A leucine on a β-strand, between a glycine and a valine, marks the site examined here on the small subunit of a bacterial assimilatory nitrite reductase [NAD(P)H]. The binder is a 124-residue nanobody.

Target sequence: MAEWKSICELDEIPRMGSRVVRSTSGNIAIFRTSGGEVFALRDQCPHKGGPLSQGLVHGNQVTCPLHGWKLRLDTGEAVAPDEGCTRRYPVRIDSGTVFLQL

Starting binder sequence: EVQVVESGGGLVQPGGSLRLSCAASGFTFSEGLKIMAWYRQAPGNQHERVAIILTGDKLIYRDSVKGRFTISRDNAKNTGYLQMNSLKSEDTAVYYCATLVNDLEYEGQPYNYWGQGTQVTVSS

Predicted complex (target, then binder):
């Protein structure tokens, strides 16, 4: 059963950017949109494994830096015509602290 | 202060050409720029990606602009470009430059910077 783990302060995640969290099962990218919403995805594009944390954030999507595939931040699913998905991690914010369910 | 500013938009007849510029300040392309892209938005439509330079200088174009548009950058001038040839009425939109830039203060963590847009209007 996955637990909620304290990761960082909300203000440590730049708007229109990301912060990487290292875990035993791989890197997790925590994104913050221009509207301040926070999403967490496995830092691995479903295409060829590109680091999504190094991608361009726009709206609720991220563009992978290797081949330009677009993924939805809220679901981890690729935007058509791109295919596949990456793992999405539930996020909770409590008193300015960001938690992930790992 | 990091910012990017677009210029070069205007009114042009179908079949004409425009060259858009994306001038950067507060960072240098050679040191900080990882991705540069051009997006556009026509009234009532969603933003759409027109062209992008990815890491390793890989170029991707939207199918509807392939062969007509060329994305490029000039590191010495800290400026990106979109050369638009054979313009059509459906290319009418506000064009935005988007950059992904390493934050020199935070071990190269990337930030996105967007310009305010430049209007391109294609009509006779």
């Amino acid at each position: 059963m996955a637990e909620w783990k304290s990761i960082c302060e909300l203000d440590e995640i730049p708007r229109m950017g990301s912060r990487v969290v290292r875990s035993t099962s791989g890197n997790i990218a925590i994104f913050r949109t221009s509207g301040g919403e926070v999403f967490a995805l496995r830092d691995q594009c479903p295409h060829k494994g590109g680091p999504l944390s190094q991608g361009l954030v726009h709206g609720n999507q991220v563009t992978c830096p290797l081949h330009g595939w677009k993924l939805r931040l809220d679901t981890g699913e690729a935007v058509a015509p791109d295919e596949g998905c990456t793992r999405r991690y539930p996020v909770r914010i409590d008193s300015g602290t960001v938690f992930l369910q790992l | 202060e990091v910012q990017v500013v677009e210029s070069g938009g205007g009114l042009v007849q179908p079949g004409g050409s425009l060259r858009l510029s994306c001038a950067a300040s507060g960072f240098t392309f050679s040191e900080g720029l990882k991705i540069m892209a051009w997006y556009r938005q026509a009234p009532g439509n969603q933003h759409e990606r027109v062209a992008i330079i990815l890491t390793g200088d890989k170029l991707i174009y939207r199918d509807s602009v392939k062969g007509r548009f060329t994305i490029s950058r000039d590191n010495a001038k800290n400026t990106g470009y979109l050369q638009m040839n054979s313009l059509k009425s459906e290319d009418t939109a506000v064009y935005y430059c988007a950059t992904l830039v390493n934050d020199l203060e935070y071990e190269g963590q990337p930030y996105n910077y967007w310009g305010q847009g430049t209007q391109v209007t294609v009509s006779s």

All structures and outcomes below come from computed predictions of the interface, with nothing measured experimentally. Numbering is sequential along each chain and follows no antibody scheme. Substitutions are always in the binder, and each variant is compared with the best so far, called the working design.

## Design 1: p.Gln109Trp

For predicted binding to the target, p.Gln109Trp is neutral. In CDR3, Gln109 only grazes target Ser18 and Arg19, whereas tryptophan rests against Arg19, and binder Asn112 adds a hydrogen bond to the target Met16 backbone. These extra contacts bring no clear advantage, so glutamine stays.

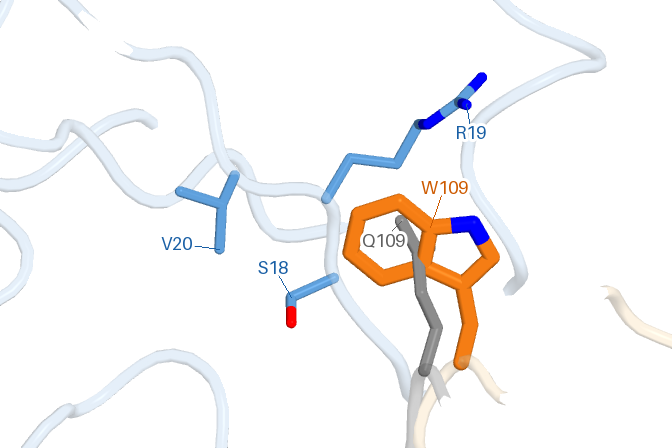
Binder p.Gln109Trp, with the old side chain in gray, the new one in orange, and target Ser18, Arg19 and Val20 in blue. The close-ups each come from a single predicted structure, whose polar contacts are dashed; the text follows the consensus of the predictions, so the two can differ.

## Design 2: p.Leu100Ala

The p.Leu100Ala substitution is a winner for predicted binding, by a wide margin. Leu100 in CDR3 lies across target Gln54, Gly55 and Leu56, while alanine touches only Leu56. Binder Lys34 now meets target Gln54, which binder Pro110 releases, and binder Ile35 reaches target Gly55 and Thr63. The smaller side chain probably lets CDR1 settle against the target. This becomes the working design.

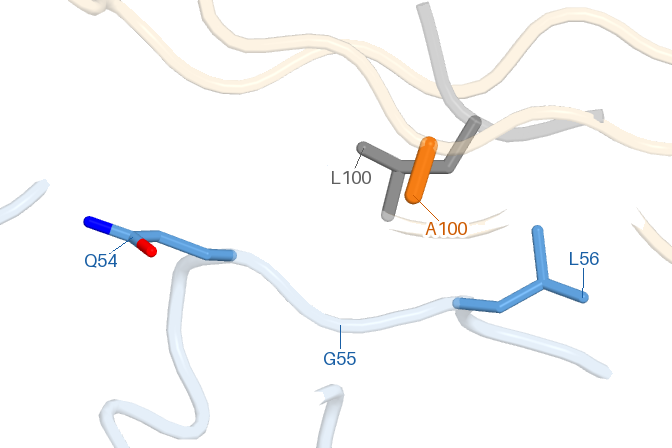
Binder p.Leu100Ala beside target Gln54, Gly55 and Leu56.

## Design 3: p.Ile35Met, p.Ala100Gln and p.Gln109Ser

The variant combining p.Ile35Met, p.Ala100Gln and p.Gln109Ser is predicted to engage the target far less strongly than the working design. Beforehand, Ile35 in CDR1 contacts target Gly55, Leu56, Thr63 and Pro65, Ala100 meets target Leu56, and Gln109 is peripheral. The variant cannot be placed reliably. Renewed bulk at position 100 may contribute, but the effects are inseparable, and all three substitutions are dropped.

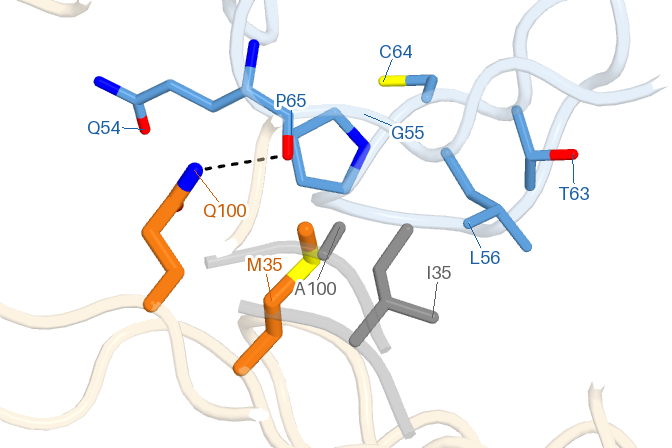
Binder p.Ile35Met and p.Ala100Gln with target Gln54 to Leu56 and Thr63 to Pro65.

## Design 4: p.Ile60Gln

For modelled binding, p.Ile60Gln makes no clear difference. Ile60 in CDR2 skims target His67 and Gly68, and glutamine forms a hydrogen bond to the His67 backbone. At the rim of the interface, that bond may merely replace one with water. Isoleucine is retained.

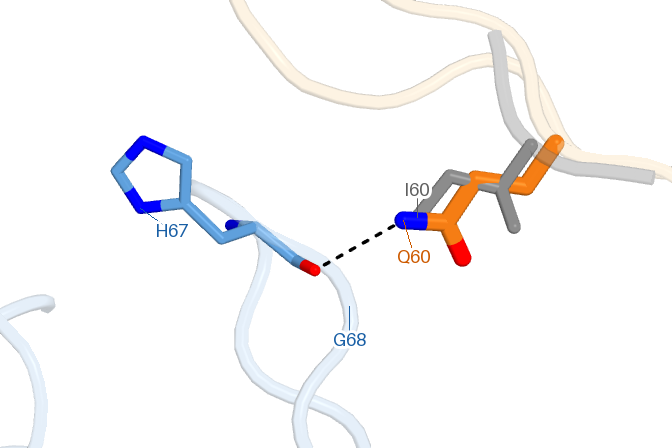
Binder p.Ile60Gln near target His67 and Gly68.

## Design 5: p.Pro110Ser

The p.Pro110Ser substitution counts as a win for predicted binding. Pro110 in CDR3 leans on target Ser53, whereas serine pairs its backbone with that of target Ser18. Binder Gly108 gains a similar hydrogen bond with target Val20, and binder Gln109 meets target Pro14. Proline restricts the backbone and lacks an amide hydrogen, so its removal plausibly lets CDR3 align with the target strand. Serine is carried forward.

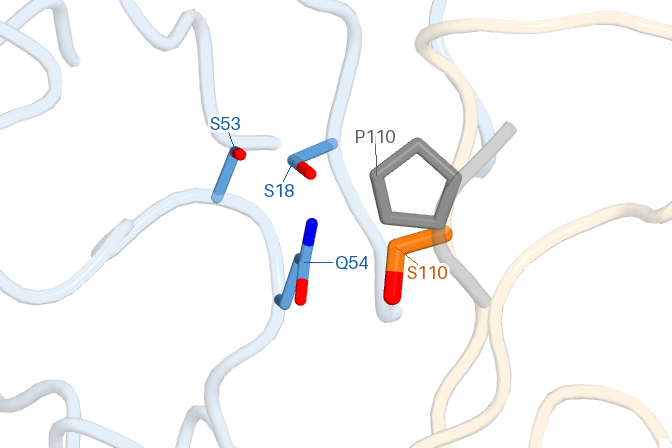
Binder p.Pro110Ser with target Ser18, Ser53 and Gln54.

## Design 6: p.Glu107Val

The p.Glu107Val variant is expected to bind about as strongly as the working design. Glu107 in CDR3 has only marginal contact with target Arg22, and valine makes no consistent contact, so there seems little to lose here. The working design is unchanged.

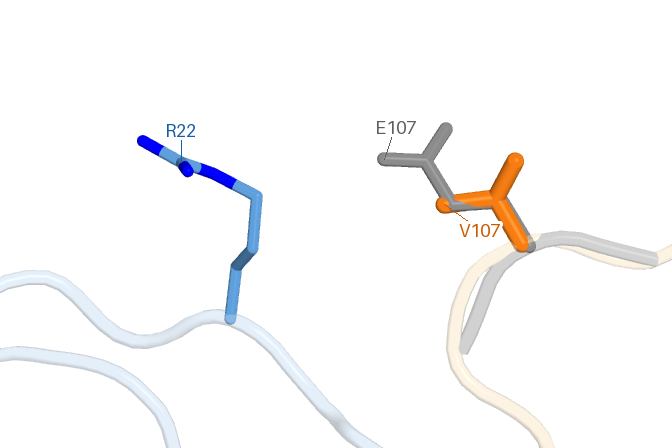
Binder p.Glu107Val near target Arg22.

## Design 7: p.Ala37Leu, p.Tyr111Phe and p.Asn112Tyr

Together, p.Ala37Leu, p.Tyr111Phe and p.Asn112Tyr are severely detrimental to predicted binding. In the working design, Ala37 in CDR1 brushes target Leu56, and Tyr111 in CDR3 rests on target Pro14. Binder Asn112 sits against target Met16 and Leu56 and hydrogen-bonds to the target backbone at Met16, Gly55 and Val57. The variant yields no dependable model of the complex, and this design alone cannot assign a cause. None of the substitutions is kept.

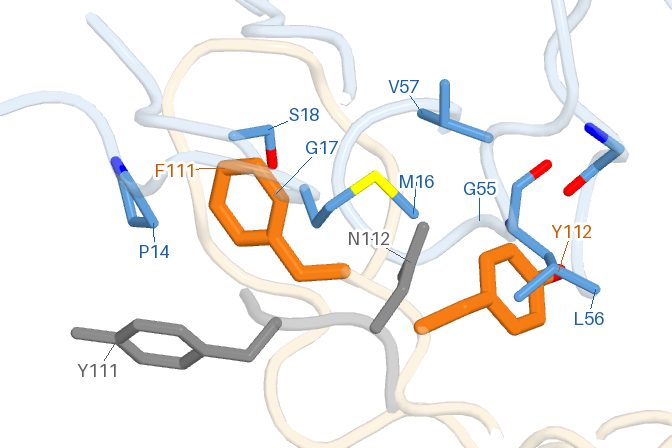
Binder p.Asn112Tyr and p.Tyr111Phe, laid onto the earlier design's pose, with target residues including Pro14, Met16 and Gly55 to Val57.

## Design 8: p.Ala98Phe

The p.Ala98Phe substitution loses heavily on predicted binding. Ala98 in CDR3 touches target Leu56, and phenylalanine extends to target His58 as well. However, framework Trp114 loses both residues, binder Gln109 leaves target Pro14, and binder Arg49 comes near the similarly charged target Lys70. The ring appears to displace better packing, and alanine stays.

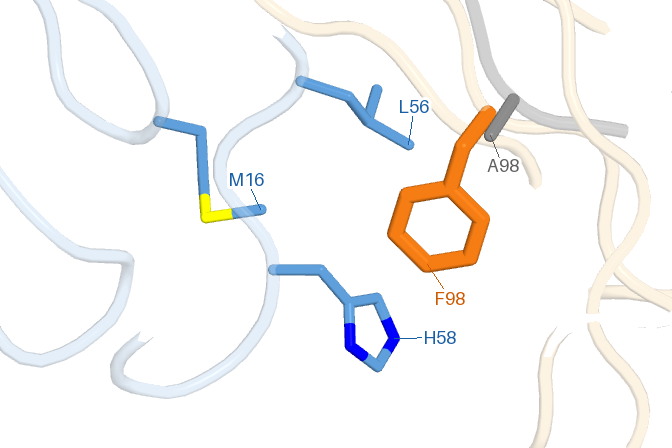
Binder p.Ala98Phe with target Met16, Leu56 and His58.

## Design 9: p.Lys34Gly

The p.Lys34Gly variant is predicted to engage the target less strongly than the working design. Lys34 in CDR1 lies against target Gln54, while glycine has no stable contact. Framework Tyr39 and Trp114 also lose target Leu56, suggesting that a side chain here helps seat the wider binding face. The substitution is discarded.

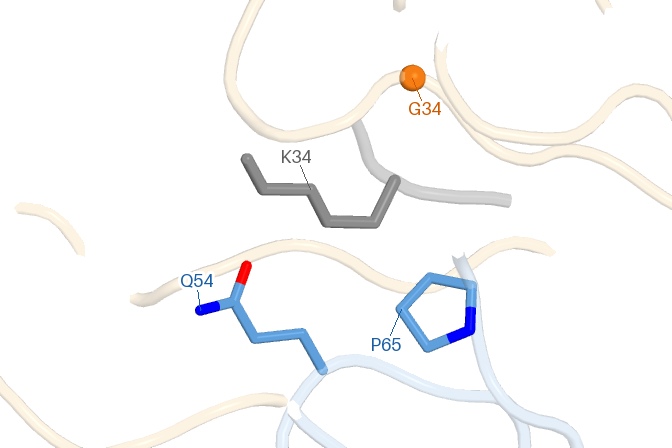
Binder p.Lys34Gly with target Gln54 and Pro65.

## Design 10: p.Tyr111Phe

For computed binding, p.Tyr111Phe alone is strongly detrimental. Tyrosine contacts target Pro14, but with phenylalanine the binder has no reliable placement. Only a hydroxyl is removed, so a polar tip may matter, although the contacts do not explain so large an effect. This change could be enough to account for design 7. Tyrosine remains.

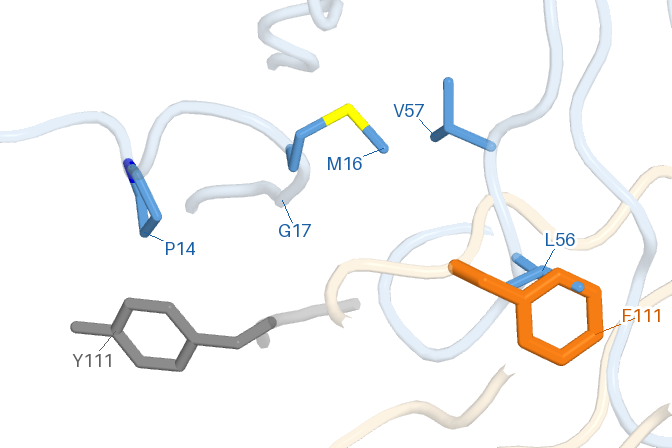
Binder p.Tyr111Phe, laid onto the earlier design's pose, with target Pro14, Met16, Gly17, Leu56 and Val57.

## Design 11: p.Asn112Ile

The p.Asn112Ile substitution is a major loss for predicted binding. Isoleucine preserves the backbone pairing with target Met16 and fits against target Met16, Leu56 and Val57. It cannot reproduce asparagine's hydrogen bonds to the target backbone at Gly55 and Val57, and binder Lys34 also loses target Gln54. Covering polar backbone groups without a partner is the likely cost. Asparagine is kept.

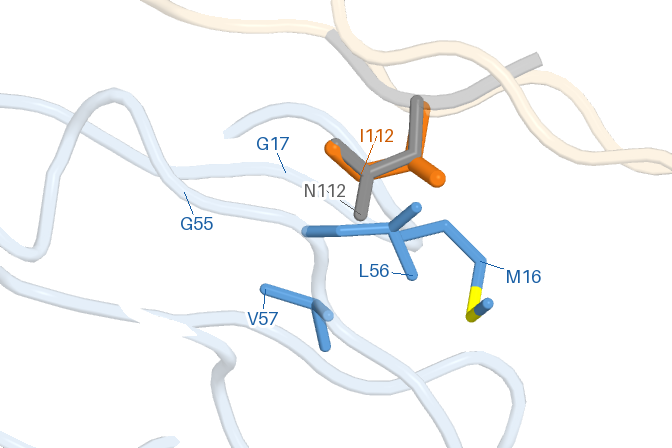
Binder p.Asn112Ile with target Met16, Gly17 and Gly55 to Val57.

## Design 12: p.Gln109Val

The p.Gln109Val variant is modelled as binding more strongly than the working design. Gln109 by now touches target Pro14 and hydrogen-bonds to the target Glu12 backbone. Valine gives up the bond but keeps Pro14. Since tryptophan is neutral in the starting background, the benefit may come less from hydrophobicity than from a compact, β-branched shape suited to strand pairing. Valine joins the working design.

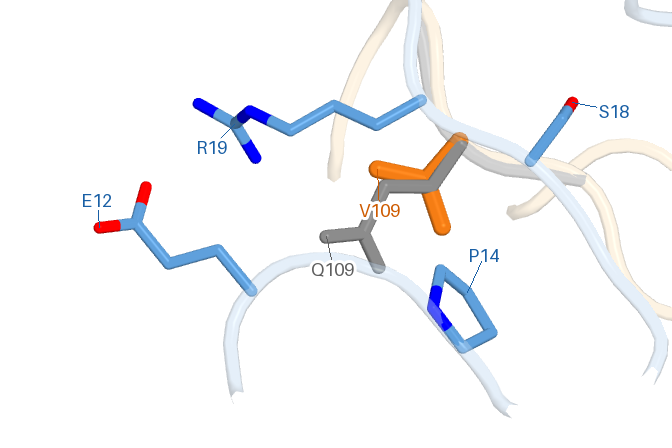
Binder p.Gln109Val with target Glu12, Pro14, Ser18 and Arg19.

## Design 13: p.Asn102Gln

For predicted affinity, p.Asn102Gln is neutral. Both amides at this CDR3 position lie against target Gln54, and the longer glutamine adds a hydrogen bond to it. Ordering a more flexible side chain may offset that gain. The substitution is not adopted.

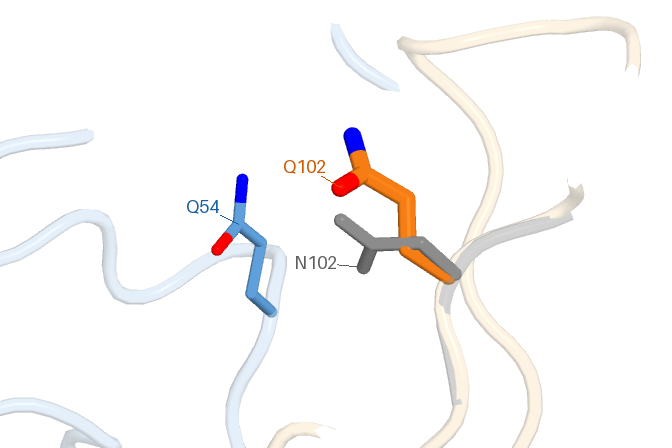
Binder p.Asn102Gln beside target Gln54.

## Design 14: p.Lys34Thr, p.Ser110Asn and p.Tyr111Arg

The combination of p.Lys34Thr, p.Ser110Asn and p.Tyr111Arg is a winner for predicted binding. Thr34 keeps lysine's contact with target Gln54 and adds a hydrogen bond to its backbone. Asn110 retains the pairing with target Ser18 and also reaches Gln54. Arg111 rests on target Pro14 as tyrosine does, so an aromatic ring is not essential in this setting. Closer engagement of target Gln54 may explain the gain, but no single substitution can be credited. All three are carried forward.

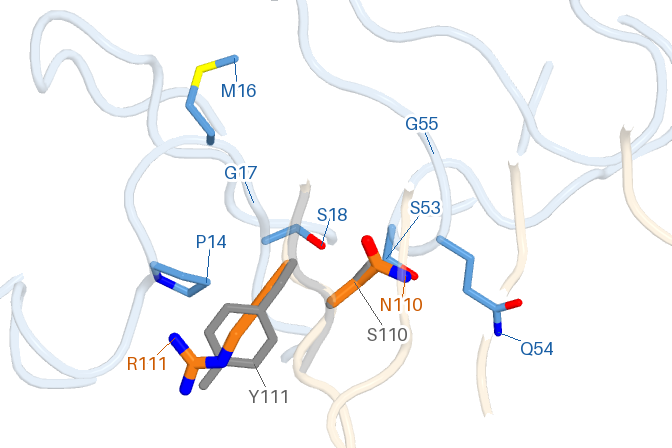
Binder p.Ser110Asn and p.Tyr111Arg with target residues including Pro14, Ser18 and Gln54.

## Design 15: p.Asn112Ser

The p.Asn112Ser variant is predicted to engage the target about as strongly as the working design. Serine keeps the hydrogen bonds to the target backbone at Met16 and Val57, though not Gly55, and binder Trp114 gains one to the Val57 backbone. Binder Asn102 loses target Gln54, and binder Glu107 loses a salt bridge with target Arg22. Unlike isoleucine, serine offers a polar partner, which probably explains its tolerance. Asparagine stays.

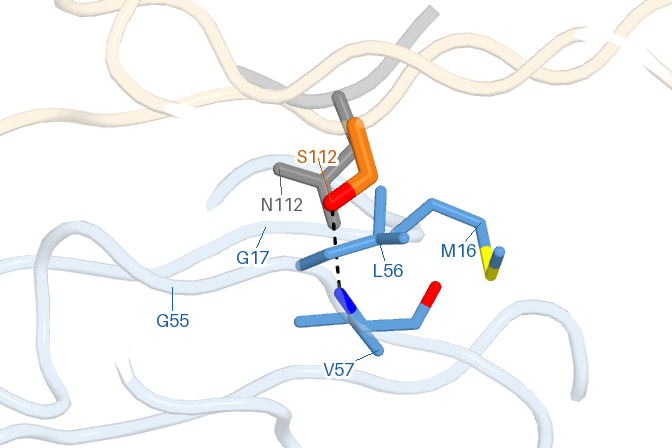
Binder p.Asn112Ser with target Met16, Gly17 and Gly55 to Val57.

## Design 16: p.Ile52Asp

For modelled binding, p.Ile52Asp is neutral. Either residue at this CDR2 position only grazes target Thr63. Binder Tyr39 gains a hydrogen bond to target Lys70, but binder Arg49 approaches that same positive charge, and the salt bridge from binder Glu107 to target Arg22 disappears. These shifts may cancel, and isoleucine is retained.

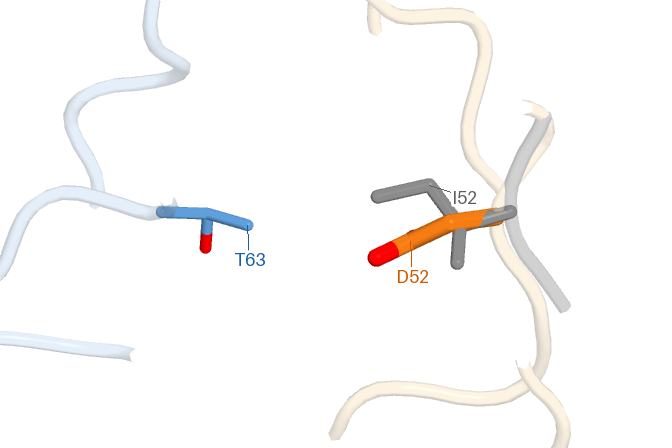
Binder p.Ile52Asp near target Thr63.

## Design 17: p.Ala100Ile

The p.Ala100Ile substitution loses by a wide margin on predicted binding. Isoleucine adds target Gly55 to alanine's contact with Leu56, but binder Ile35 loses Gly55, and binder Thr34 loses both its packing and its hydrogen bond with target Gln54. As with leucine, bulk here appears to hold CDR1 away from the target. Alanine is kept.

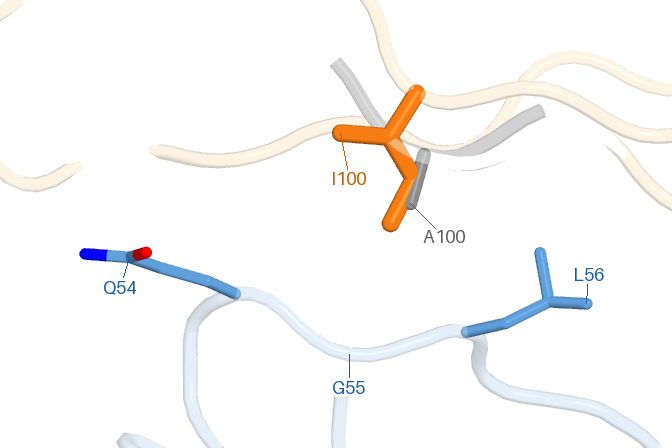
Binder p.Ala100Ile beside target Gln54, Gly55 and Leu56.

## What the target favors

Design 14 is the best overall, with far better predicted binding than the start and a confidently modelled interface. It differs from the start by p.Lys34Thr, p.Leu100Ala, p.Gln109Val, p.Pro110Asn and p.Tyr111Arg.

Final binder sequence: EVQVVESGGGLVQPGGSLRLSCAASGFTFSEGLTIMAWYRQAPGNQHERVAIILTGDKLIYRDSVKGRFTISRDNAKNTGYLQMNSLKSEDTAVYYCATAVNDLEYEGVNRNYWGQGTQVTVSS

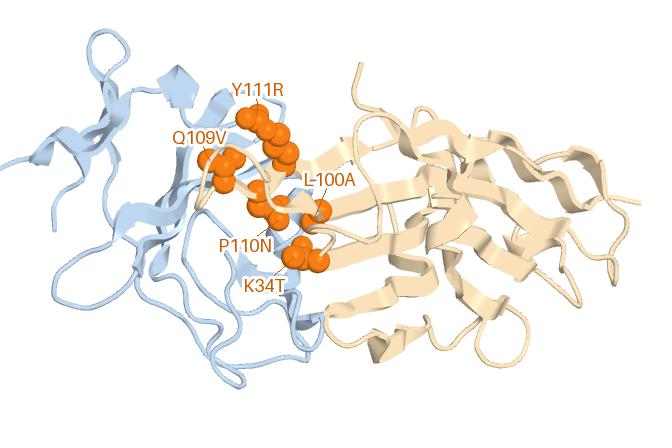
The final complex, with the target in pale blue, the binder in pale orange, and side chains that differ from the start as orange spheres.

The predictions favor a close fit around target Leu56. Alanines at binder positions 98 and 100 appear to leave room for Ile35, Tyr39 and Trp114 to cover the target from Gly55 to His58. Binder position 34 benefits from a side chain that reaches target Gln54, as threonine and lysine do. Binder Arg49, Leu54, Thr55 and Lys58 contact the target from Pro65 to Gly68, although their preferences are untested.

Along CDR3, the models favor backbone pairing of binder positions 108, 110 and 112 with target Val20, Ser18 and Met16, respectively. Valine suits position 109, serine or asparagine suits 110, and a small hydrogen-bonding side chain suits 112. Position 111 seems to prefer a long, polar-tipped residue against target Pro14.

The predictions argue against bulk at binder positions 98 and 100, glycine at 34, proline at 110, phenylalanine at 111 and isoleucine at 112. The substitutions tried at 52, 60, 102 and 107 change little, even where they add a hydrogen bond.